One aspartate gave this binding site its character: an acidic residue on a strand of the target, faced by two basic side chains of the antibody. The target was a barstar-like domain from a Spirochaetota bacterium; barstar itself is known as the tight-binding inhibitor of the ribonuclease barnase. The binder was an antibody Fv, with a heavy chain (HC) and a light chain (LC).

Target sequence: MGIDIHIEDENGVTLQIIYSDIRNLFSEVVNKLNTNEFWKCIDPYGDTIFNHLQFPTVVAEINKIELSFIDEIHKREINEIKKLINDINITNHLYLCFVGE

Starting design: VH: QVQLLESGGKLVKPGGSLRLSCAASGFRSSKYALIWIRQAPGKGLEWISYINDKGSNIIYADSLMGRFTISRDNAKNSLYLQMNSLRTEDTAVYYCARPRIIYRDGEIIIIGIEHWGQGTLVTVSS VL: DIVMTQSPLSLPVTPGEPASISCRSSQSLLDSDGDSFLEWYLQKPGQSPQLLIYLASDRFSGVPDRFSGSGSGTDFTLKISRVEAEDAGVYYCMQSIQGRLTFGGGTKVEIK

Computed backbone of the complex, before any changes:
């Protein structure tokens, strides 16, 4: 239960799953920030897909999440997620997918 | 919660055929790769096959000699293993599992098998 | 196929004492980024296997820190710093390089 992040090729094939215990975090963020312009667009029951030109925006929005409800484990995992997204080789035409239930 | 439930294990005669099913729940299986692994009684683990989320990439262990076929039906959230020409050596508990994956050097590589079913017993005996 | 060899086959351990399990691969498990694709699993009696360690040394979520993995390339070790009764079972190493999987033969850890 929750929202996962996948890296997909241009045919929608999942190449990598960003393993994270913070699935509950993104579900909470989407629920609590349901009027936020970025987070209200994440479908908690389907796929929300970003192309490589949008990756800096995704990272910026993750950075803005209020950390008052995030413990030390979540902080470390958020930093690892940001590193993985920043390391994606854009010449491979990869996509970021928030995968809802 | 992620759950995987195998079914279809039963007693079959050598040379026979059997189809195993794995029902996935708590996740949309069409977004995840799935694998089959078996364990003969009192023995170790043996990987059987891998199928990616779309069914477009399938890999088998060499030891199966073309006797088994993995498939999936994403509309039914289900994974299958068709087993033909069964031998007594195929007697085992068969597990359905969901791995974590990464992409390295042009290959999809498993980095942990985080969810396992409870297994279904196949017995091949005359 | 890559052959994975574990030792010992059986390991009786007194509770509170350390345990060490060895795994050797017939080929290097190291990729171009320096990661070793070696995993450790525990199968407790009557249960399905559970993941402990991936990428040779990374502890899976919820696994106690008394479990640690080390090694690179072809030689790997799982250590339990202080064995508890719940740690009894069969431990398997597994290689996952190039999308094909092979398991070691298992090491049965028994609590004395």
């Amino acid at each position: 239960m929750g929202i996962d992040i996948h890296i997909e090729d241009e045919n929608g094939v999942t190449l990598q799953i960003i393993y994270s215990d913070i699935r509950n975090l993104f579900s909470e963020v989407v629920n609590k920030l349901n009027t936020n312009e970025f987070w209200k667009c994440i479908d908690p029951y389907g796929d929300t897909i970003f192309n490589h030109l949008q990756f800096p925006t995704v990272v910026a929005e993750i950075n803005k999440i209020e950390l008052s409800f995030i413990d030390e484990i979540h902080k470390r995992e958020i930093n690892e997620i940001k590193k993985l997204i920043n390391d994606i080789n854009i010449t491979n035409h990869l996509y970021l997918c928030f995968v809802g239930e | 919660q992620v759950q995987l439930l195998e079914s279809g294990g039963k007693l079959v005669k050598p040379g026979g055929s059997l189809r195993l099913s794995c029902a996935a729940s708590g996740f949309r299986s069409s977004k995840y790769a799935l694998i089959w692994i078996r364990q003969a009684p009192g023995k170790g683990l043996e990987w059987i096959s891998y199928i990616n989320d779309k069914g477009s990439n399938i890999i088998y262990a060499d030891s199966l000699m073309g006797r088994f076929t993995i498939s999936r039906d994403n509309a039914k959230n289900s994974l299958y293993l068709q087993m033909n020409s069964l031998r007594t050596e195929d007697t085992a508990v068969y597990y359905c599992a969901r791995p974590r994956i990464i992409y390295r050097d042009g290959e999809i590589i498993i980095i942990g098998i985080e969810h396992w079913g409870q297994g279904t017993l196949v017995t091949v005996s005359s | 196929d890559i052959v994975m060899t574990q030792s010992p086959l059986s390991l009786p351990v007194t509770p509170g004492e350390p345990a060490s399990i060895s795994c050797r691969s017939s080929q290097s498990l190291l990729d171009s980024d320096g990661d070793s694709f070696l995993e450790w699993y525990l199968q407790k009696p009557g249960q399905s296997p559970q993941l402990l360690i991936y990428l040779a040394s990374d502890r899976f979520s919820g696994v106690p820190d008394r479990f640690s993995g080390s090694g690179s390339g072809t030689d790997f070790t799982l250590k339990i710093s202080r064995v508890e009764a719940e740690d009894a079972g069969v431990y398997y190493c597994m290689q996952s390089i190039q999308g094909r999987l092979t398991f070691g033969g298992g090491t049965k850890v028994e609590i004395k």

Residues were numbered sequentially along each chain as shown, not by an antibody scheme. Structures and binding effects alike were computed, the effects being a model's judgement of each interface; nothing was measured.

The aspartate was target Asp47. In the starting model, HC Arg28 and HC Lys31, both in CDR-H1, formed salt bridges with it, and Lys31 also paired with target Glu8. Nearby, HC Tyr32 hydrogen-bonded to target Asp4 and packed against target His6 and Ile17. In CDR-H2, HC Asp53 bonded to target Thr14, and HC Lys54 lay against Val13. CDR-H3 ran along the target strand from Leu15 to Tyr19, with HC Ile101 pairing backbone to backbone with Ile17. One flaw was visible: HC Arg98 sat close to target Arg23, a like charge.

The opening substitution was HC p.Tyr32Ala, in CDR-H1. It underperformed the starting design in silico by a wide margin, so the starting design remained the running best. Tyrosine had offered a hydrogen bond to target Asp4 and an aromatic face to His6 and Ile17. Alanine can supply neither, which probably explains the loss, and the model no longer placed the binder reliably.

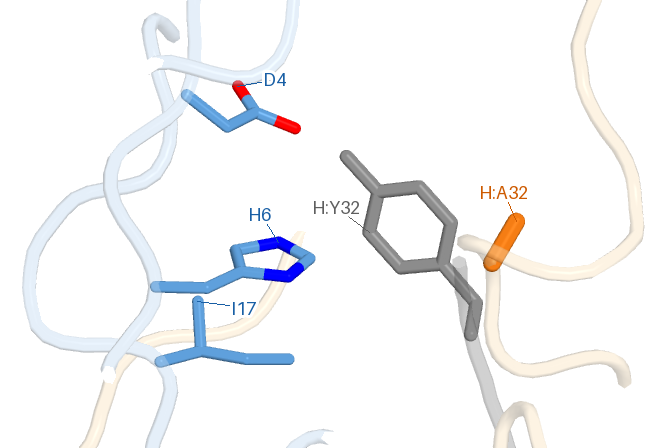
Close-up of HC p.Tyr32Ala, with the old side chain in gray, the new one in orange and target Asp4, His6 and Ile17 in blue. Throughout, dashed lines are the polar contacts of just the one model drawn; a bond that most other predictions lack is treated as absent in the text.

The next design combined HC p.Tyr32His/p.Asp53Val/p.Ser56Val, the latter two in CDR-H2. A large predicted loss followed, and the running best stood. Valine at 53 could not replace the side-chain hydrogen bonds that Asp53 made to Thr14, a likely cost, while Ser56 had only grazed Val13. No dependable pose emerged, and the three changes could not be separated.

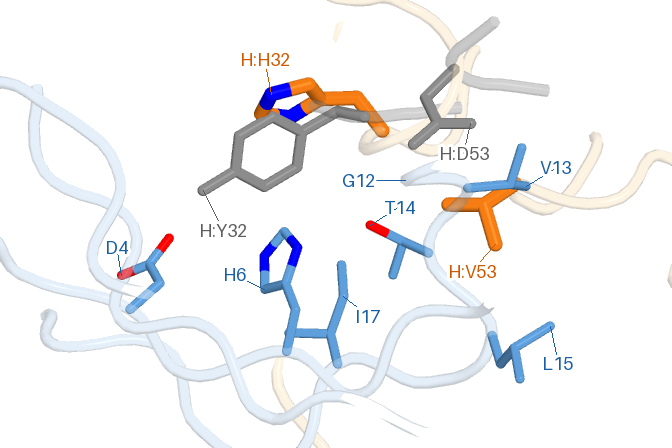
Close-up of HC p.Tyr32His and p.Asp53Val, with target Asp4, His6, Thr14 and Ile17 among the residues drawn.

LC p.Leu30Val came next, a trim of one hydrophobic side chain in CDR-L1. This design outperformed the running best in silico and replaced it. Neither leucine nor valine held a steady contact with the target, so the contacts do not explain the gain.

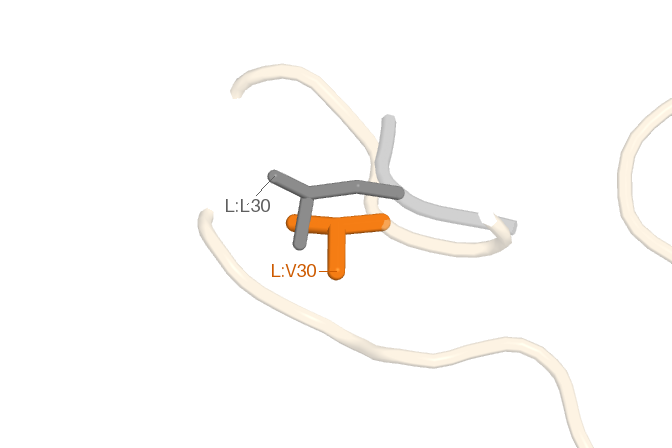
Close-up of LC p.Leu30Val, where no target residue is close enough to be drawn.

HC p.Asp53Glu kept the negative charge and lengthened the side chain. The predicted effect was strongly negative, and the substitution was dropped. Asp53 had packed on target Val13 and Thr14 and hydrogen-bonded to Thr14, both to its side chain and to its backbone. Since charge was unchanged, the extra length was the likelier problem; the glutamate version gave no trustworthy pose.

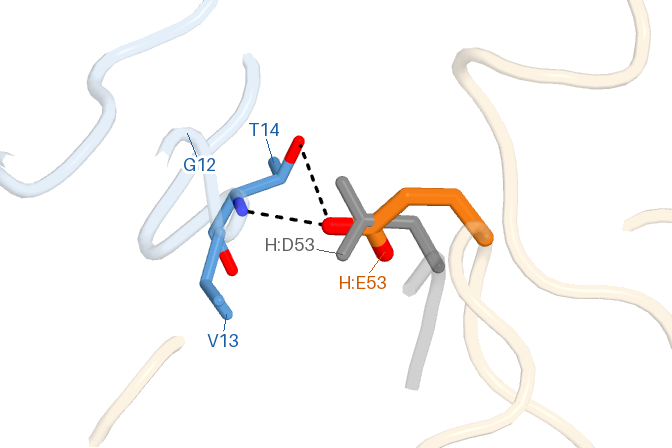
Close-up of HC p.Asp53Glu, with target Gly12, Val13 and Thr14.

One position earlier, HC p.Asn52Trp put a large aromatic into CDR-H2. It underperformed in silico, though less severely than the designs at Tyr32 and Asp53, and was not kept. Asn52 had only brushed Val13, and Trp52 did little more, grazing Val13 and Thr14. Elsewhere HC Pro99 gained a backbone hydrogen bond to target Tyr19, and HC Glu114 packed on the same residue. These gains did not translate into a better prediction; perhaps so bulky a side chain was poorly repaid by such slight contact.

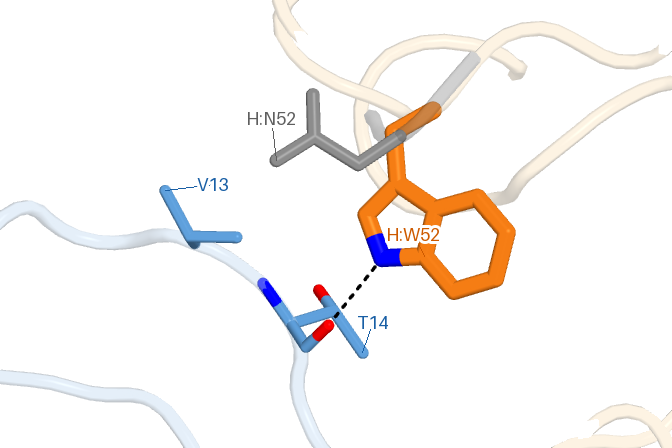
Close-up of HC p.Asn52Trp, with target Val13 and Thr14.

HC p.Asp53Trp then tested the same bulk at the neighboring position. Again there was a large predicted loss, and the running best was unchanged. Tryptophan is far larger than aspartate and cannot reproduce its pattern of hydrogen bonds to Thr14. Either difference could account for the result, and the pose was again unreliable.

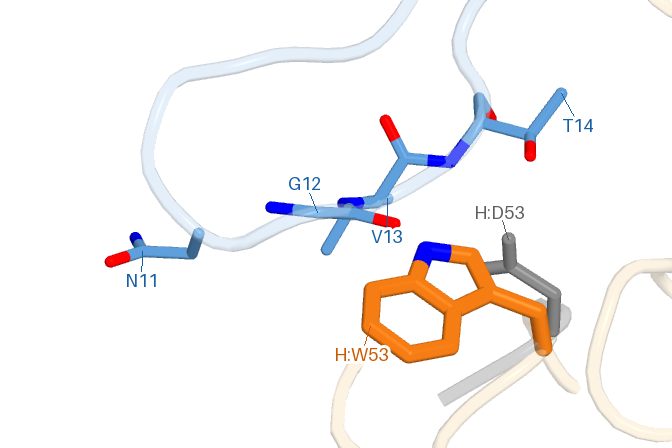
Close-up of HC p.Asp53Trp laid onto the earlier design's pose, with target Asn11, Gly12, Val13 and Thr14.

In CDR-H3, HC p.Ile101Pro exchanged a flexible hydrophobic residue for a rigid one. It outperformed the running best in silico and was carried forward. Ile101 had packed on target Thr14, Leu15 and Gln16, with a backbone hydrogen bond to Tyr19. Pro101 instead packed on Ile17 and paired with it backbone to backbone. Around it, HC Arg98 formed a salt bridge with target Asp4, and the side chain of HC Arg100 hydrogen-bonded to the backbone of Ile17. Arg100 gave up its packing on Tyr19, and HC Ile108 its packing on Leu15. The new pairing of opposite charges may have contributed to the gain.

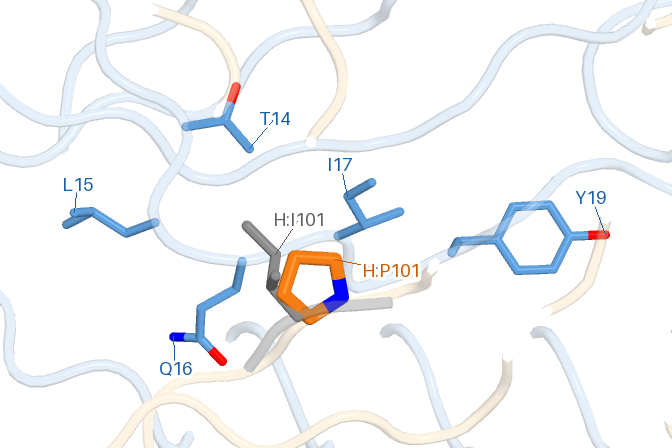
Close-up of HC p.Ile101Pro, with target Thr14, Leu15, Gln16, Ile17 and Tyr19.

The following design carried HC p.Asp53Asn/p.Ile102Tyr/p.Ile111Pro. It underperformed by a wide margin in silico and was set aside. Yet Asn53 kept the bonds to Thr14 and added one to the backbone of target Gly12. Tyr102 packed on Gln16, where Ile102 had only grazed the strand, and HC Lys54 reached Gly12. HC Tyr103 gained a backbone pairing with Leu15, while Arg98 lost its salt bridge with Asp4. Position 111 touched nothing before or after. With mostly gains on view, the contacts do not account for so large a loss, nor do they show which substitution caused it.

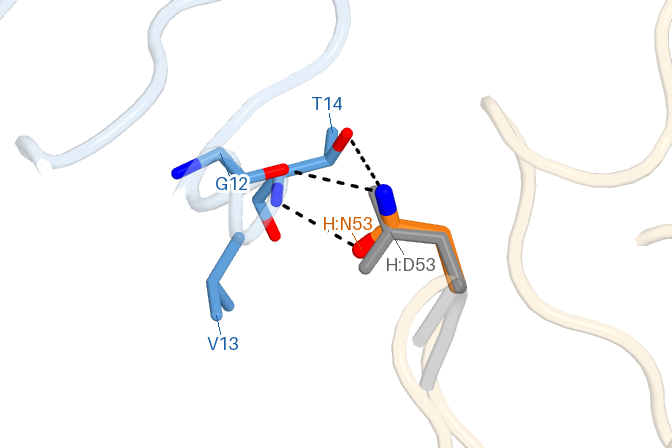
Close-up of HC p.Asp53Asn, with target Gly12, Val13 and Thr14.

HC p.Asn52Lys/p.Pro99Tyr/p.Pro101Thr followed. The predicted effect was markedly negative, so the running best held. Lys52 lost even the faint touch on Val13, and Tyr99 grazed Ile17 just as Pro99 had. Thr101 kept the backbone pairing with Ile17 but not the packing, perhaps because threonine is more polar. The whole pose shifted, and LC Ser61 came away from target Ile22. The blame could not be divided among the three.

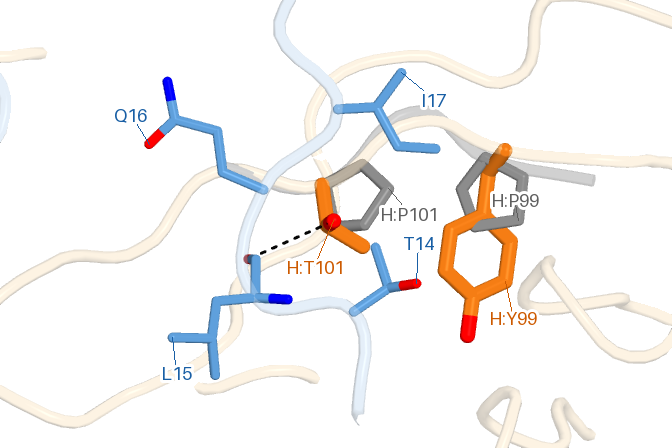
Close-up of HC p.Pro101Thr and p.Pro99Tyr, with target Thr14, Leu15, Gln16 and Ile17.

Both chains changed in HC p.Asp53Gly/p.Lys54Arg with LC p.Phe60Trp. A large predicted loss resulted, and nothing was adopted. Glycine has no side chain with which to bond to Thr14, a plausible cost. Lys54 had packed on Val13 and LC Phe60, in CDR-L2, on Ile22, but without a reliable pose the fate of those contacts was unknown.

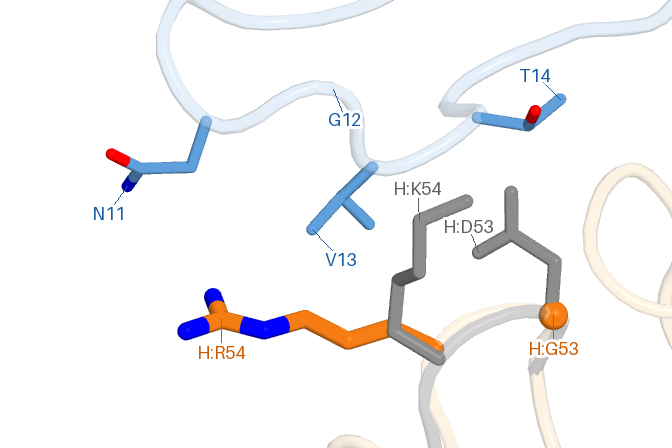
Close-up of HC p.Lys54Arg and p.Asp53Gly laid onto the earlier design's pose, with target Asn11, Gly12, Val13 and Thr14.

Asparagine returned at position 53 in HC p.Asp53Asn/p.Tyr103Leu with LC p.Phe37Tyr. This time there was a predicted gain, and the design became the running best. Asn53 held its bonds to Thr14, added one to the backbone of Gly12 and packed on Val13 as well; Lys54 also packed on Gly12. Leu103 lay on Gln16 as Tyr103 had, and LC residue 37 touched nothing in either form. Asparagine is close to aspartate in size and still polar, which may be why the site accepted it. Still, the gain belonged to the set, not demonstrably to any one member.

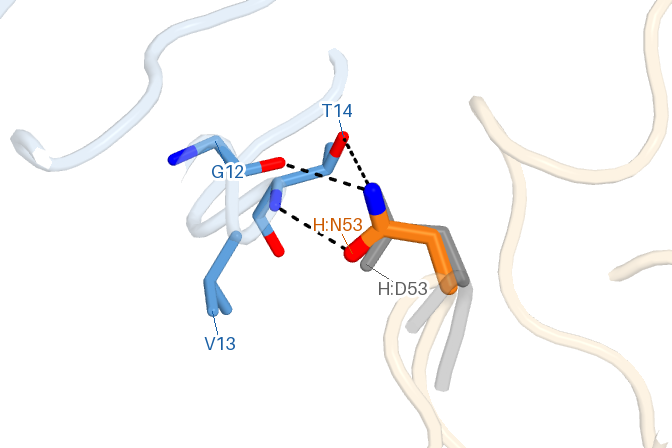
Close-up of HC p.Asp53Asn, with target Gly12, Val13 and Thr14.

Next stood HC p.Tyr32Val/p.Pro99Ile with LC p.Leu55Arg. It fell far behind the running best in silico and was discarded. Valine at 32 is neither aromatic nor able to hydrogen-bond to Asp4 through its side chain, a probable part of the loss. Pro99 had only skimmed Ile17, LC Leu55 had no steady contact, and the new pose was not dependable.

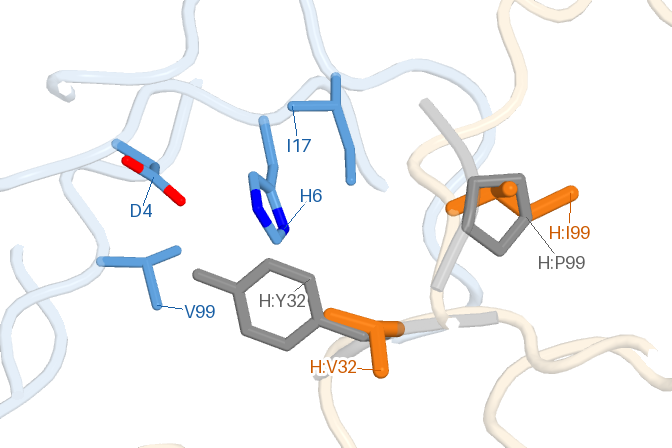
Close-up of HC p.Tyr32Val and p.Pro99Ile laid onto the earlier design's pose, with target Asp4, His6, Ile17 and Val99.

HC p.Ile110Phe altered a CDR-H3 residue that did not touch the target. Even so, it underperformed in silico by a wide margin, and the running best stayed. Arg100 lost its hydrogen bond to the backbone of Ile17, and Leu103 exchanged its packing on Gln16 for a backbone pairing with Leu15. The larger phenylalanine may have disturbed the loop from behind.

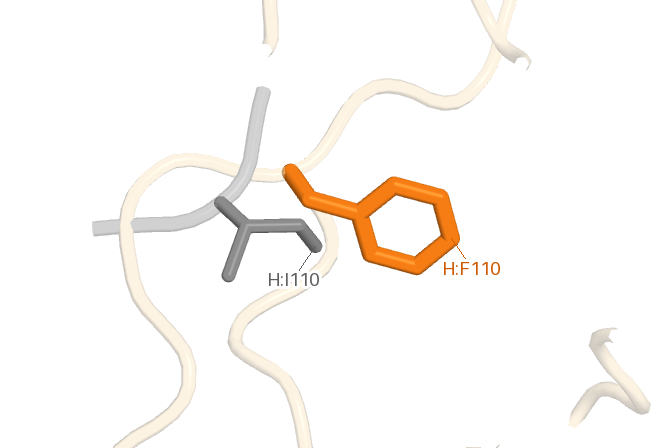
Close-up of HC p.Ile110Phe, where no target residue is close enough to be drawn.

HC p.Arg28Ser returned attention to target Asp47. The predicted loss was large, and arginine was retained. Arg28 had held a salt bridge with Asp47, a hydrogen bond to the backbone of Gly100 and packing on Gly46 and Glu101. Ser28 had no steady contact, and the pose shifted. A short, uncharged side chain could not answer the acid, the likeliest reason for the drop.

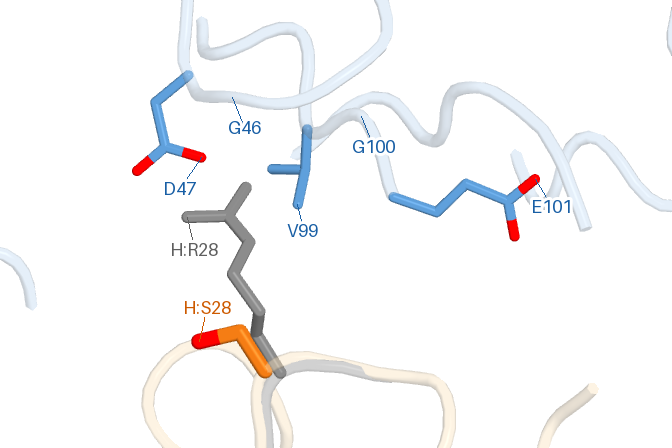
Close-up of HC p.Arg28Ser, with target Gly46, Asp47, Val99, Gly100 and Glu101.

HC p.Tyr32Asn/p.Arg98Ile/p.Arg104Phe changed three positions at once. Its predicted effect was strongly negative, leaving the running best in place. Asparagine is polar but lacks the aromatic ring that had packed on His6 and Ile17, which may have mattered. Arg98 had by then only brushed Asp4, and Arg104 only Gln16 and Leu84. The pose was unreliable, and the shares of blame stayed unknown.

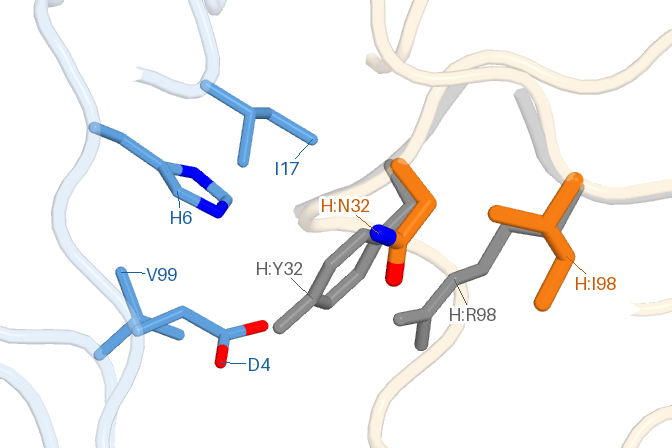
Close-up of HC p.Tyr32Asn and p.Arg98Ile laid onto the earlier design's pose, with target Asp4, His6, Ile17 and Val99.

HC p.Pro99Lys was a lone change in CDR-H3. It too underperformed by a wide margin in silico and was rejected. Pro99 had merely grazed Ile17, so lost contact hardly explains the result, and the model offered no firm pose to examine.

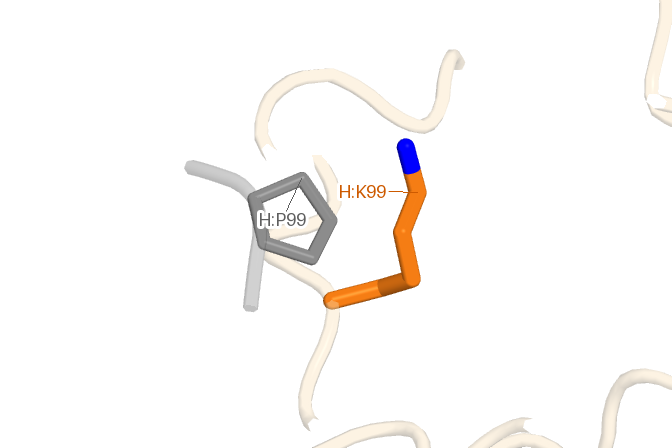
Close-up of HC p.Pro99Lys, where no target residue is close enough to be drawn.

HC p.Tyr32His now appeared by itself. There was a predicted loss, plain but milder than for the other designs altered at this position, and tyrosine stayed. His32 still packed on His6 and Ile17 but lost the hydrogen bond to Asp4. Arg28 moved from Gly46 to Val99, while Arg100 and Arg104 gained salt bridges with target Glu80 and Asp87. The missing bond to Asp4 was probably the cost that these gains did not cover.

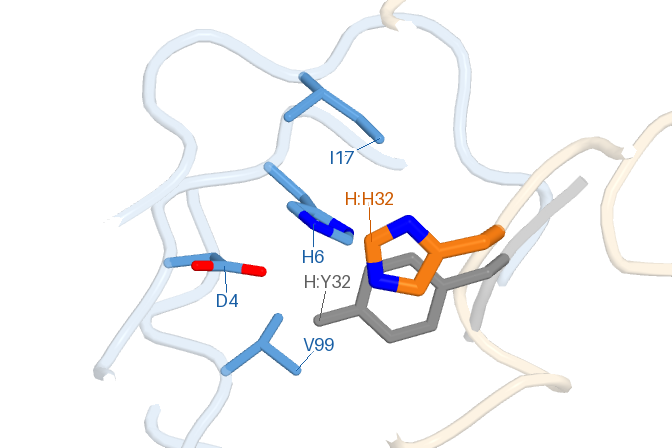
Close-up of HC p.Tyr32His, with target Asp4, His6, Ile17 and Val99.

The best design overall was therefore the one carrying HC p.Asp53Asn/p.Ile101Pro/p.Tyr103Leu and LC p.Leu30Val/p.Phe37Tyr. It outperformed the starting design in silico by a wide margin, with a confidently modelled interface.

Final design: VH: QVQLLESGGKLVKPGGSLRLSCAASGFRSSKYALIWIRQAPGKGLEWISYINNKGSNIIYADSLMGRFTISRDNAKNSLYLQMNSLRTEDTAVYYCARPRPILRDGEIIIIGIEHWGQGTLVTVSS VL: DIVMTQSPLSLPVTPGEPASISCRSSQSLVDSDGDSYLEWYLQKPGQSPQLLIYLASDRFSGVPDRFSGSGSGTDFTLKISRVEAEDAGVYYCMQSIQGRLTFGGGTKVEIK

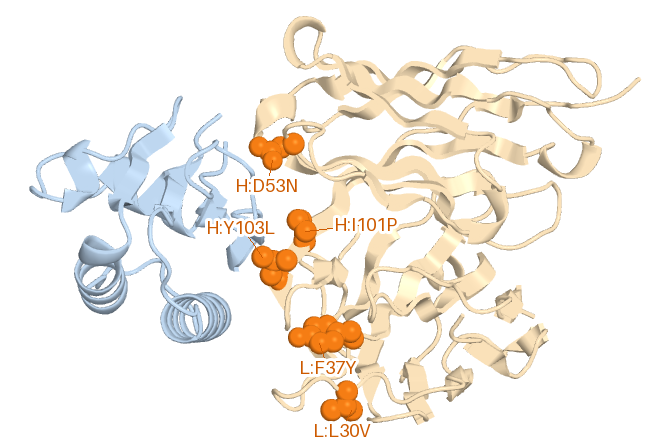
The whole final complex, with the target in pale blue, the binder in pale orange and the side chains that differ from the start as orange spheres.

What did this target want from a binder? The predictions favored basic side chains facing its acidic patch. HC Arg28 answered Asp47, and serine there was costly; HC Lys31 reached Glu8 and Asp47 but was never varied. At HC 32 they favored tyrosine, which joined an aromatic ring to a hydrogen bond with Asp4. Histidine kept the packing and lost less, while alanine, alone, lost heavily. At HC 53 they favored a compact, polar side chain beside Gly12 and Thr14. Glutamate and tryptophan each failed alone in the predictions; asparagine made good contacts, but appeared in one losing and one winning set, so its own worth stayed open. Against the Ile17 strand, proline at HC 101 was favored on its own evidence. Lysine at HC 99 and phenylalanine at HC 110 were best avoided, even though the residues they replaced made little or no contact. In the light chain, Phe60 and Ser61 packed on Ile22, a modest hydrophobic foothold, while LC Asp58 sat near Glu80, a like-charge pairing worth avoiding in principle but never tested.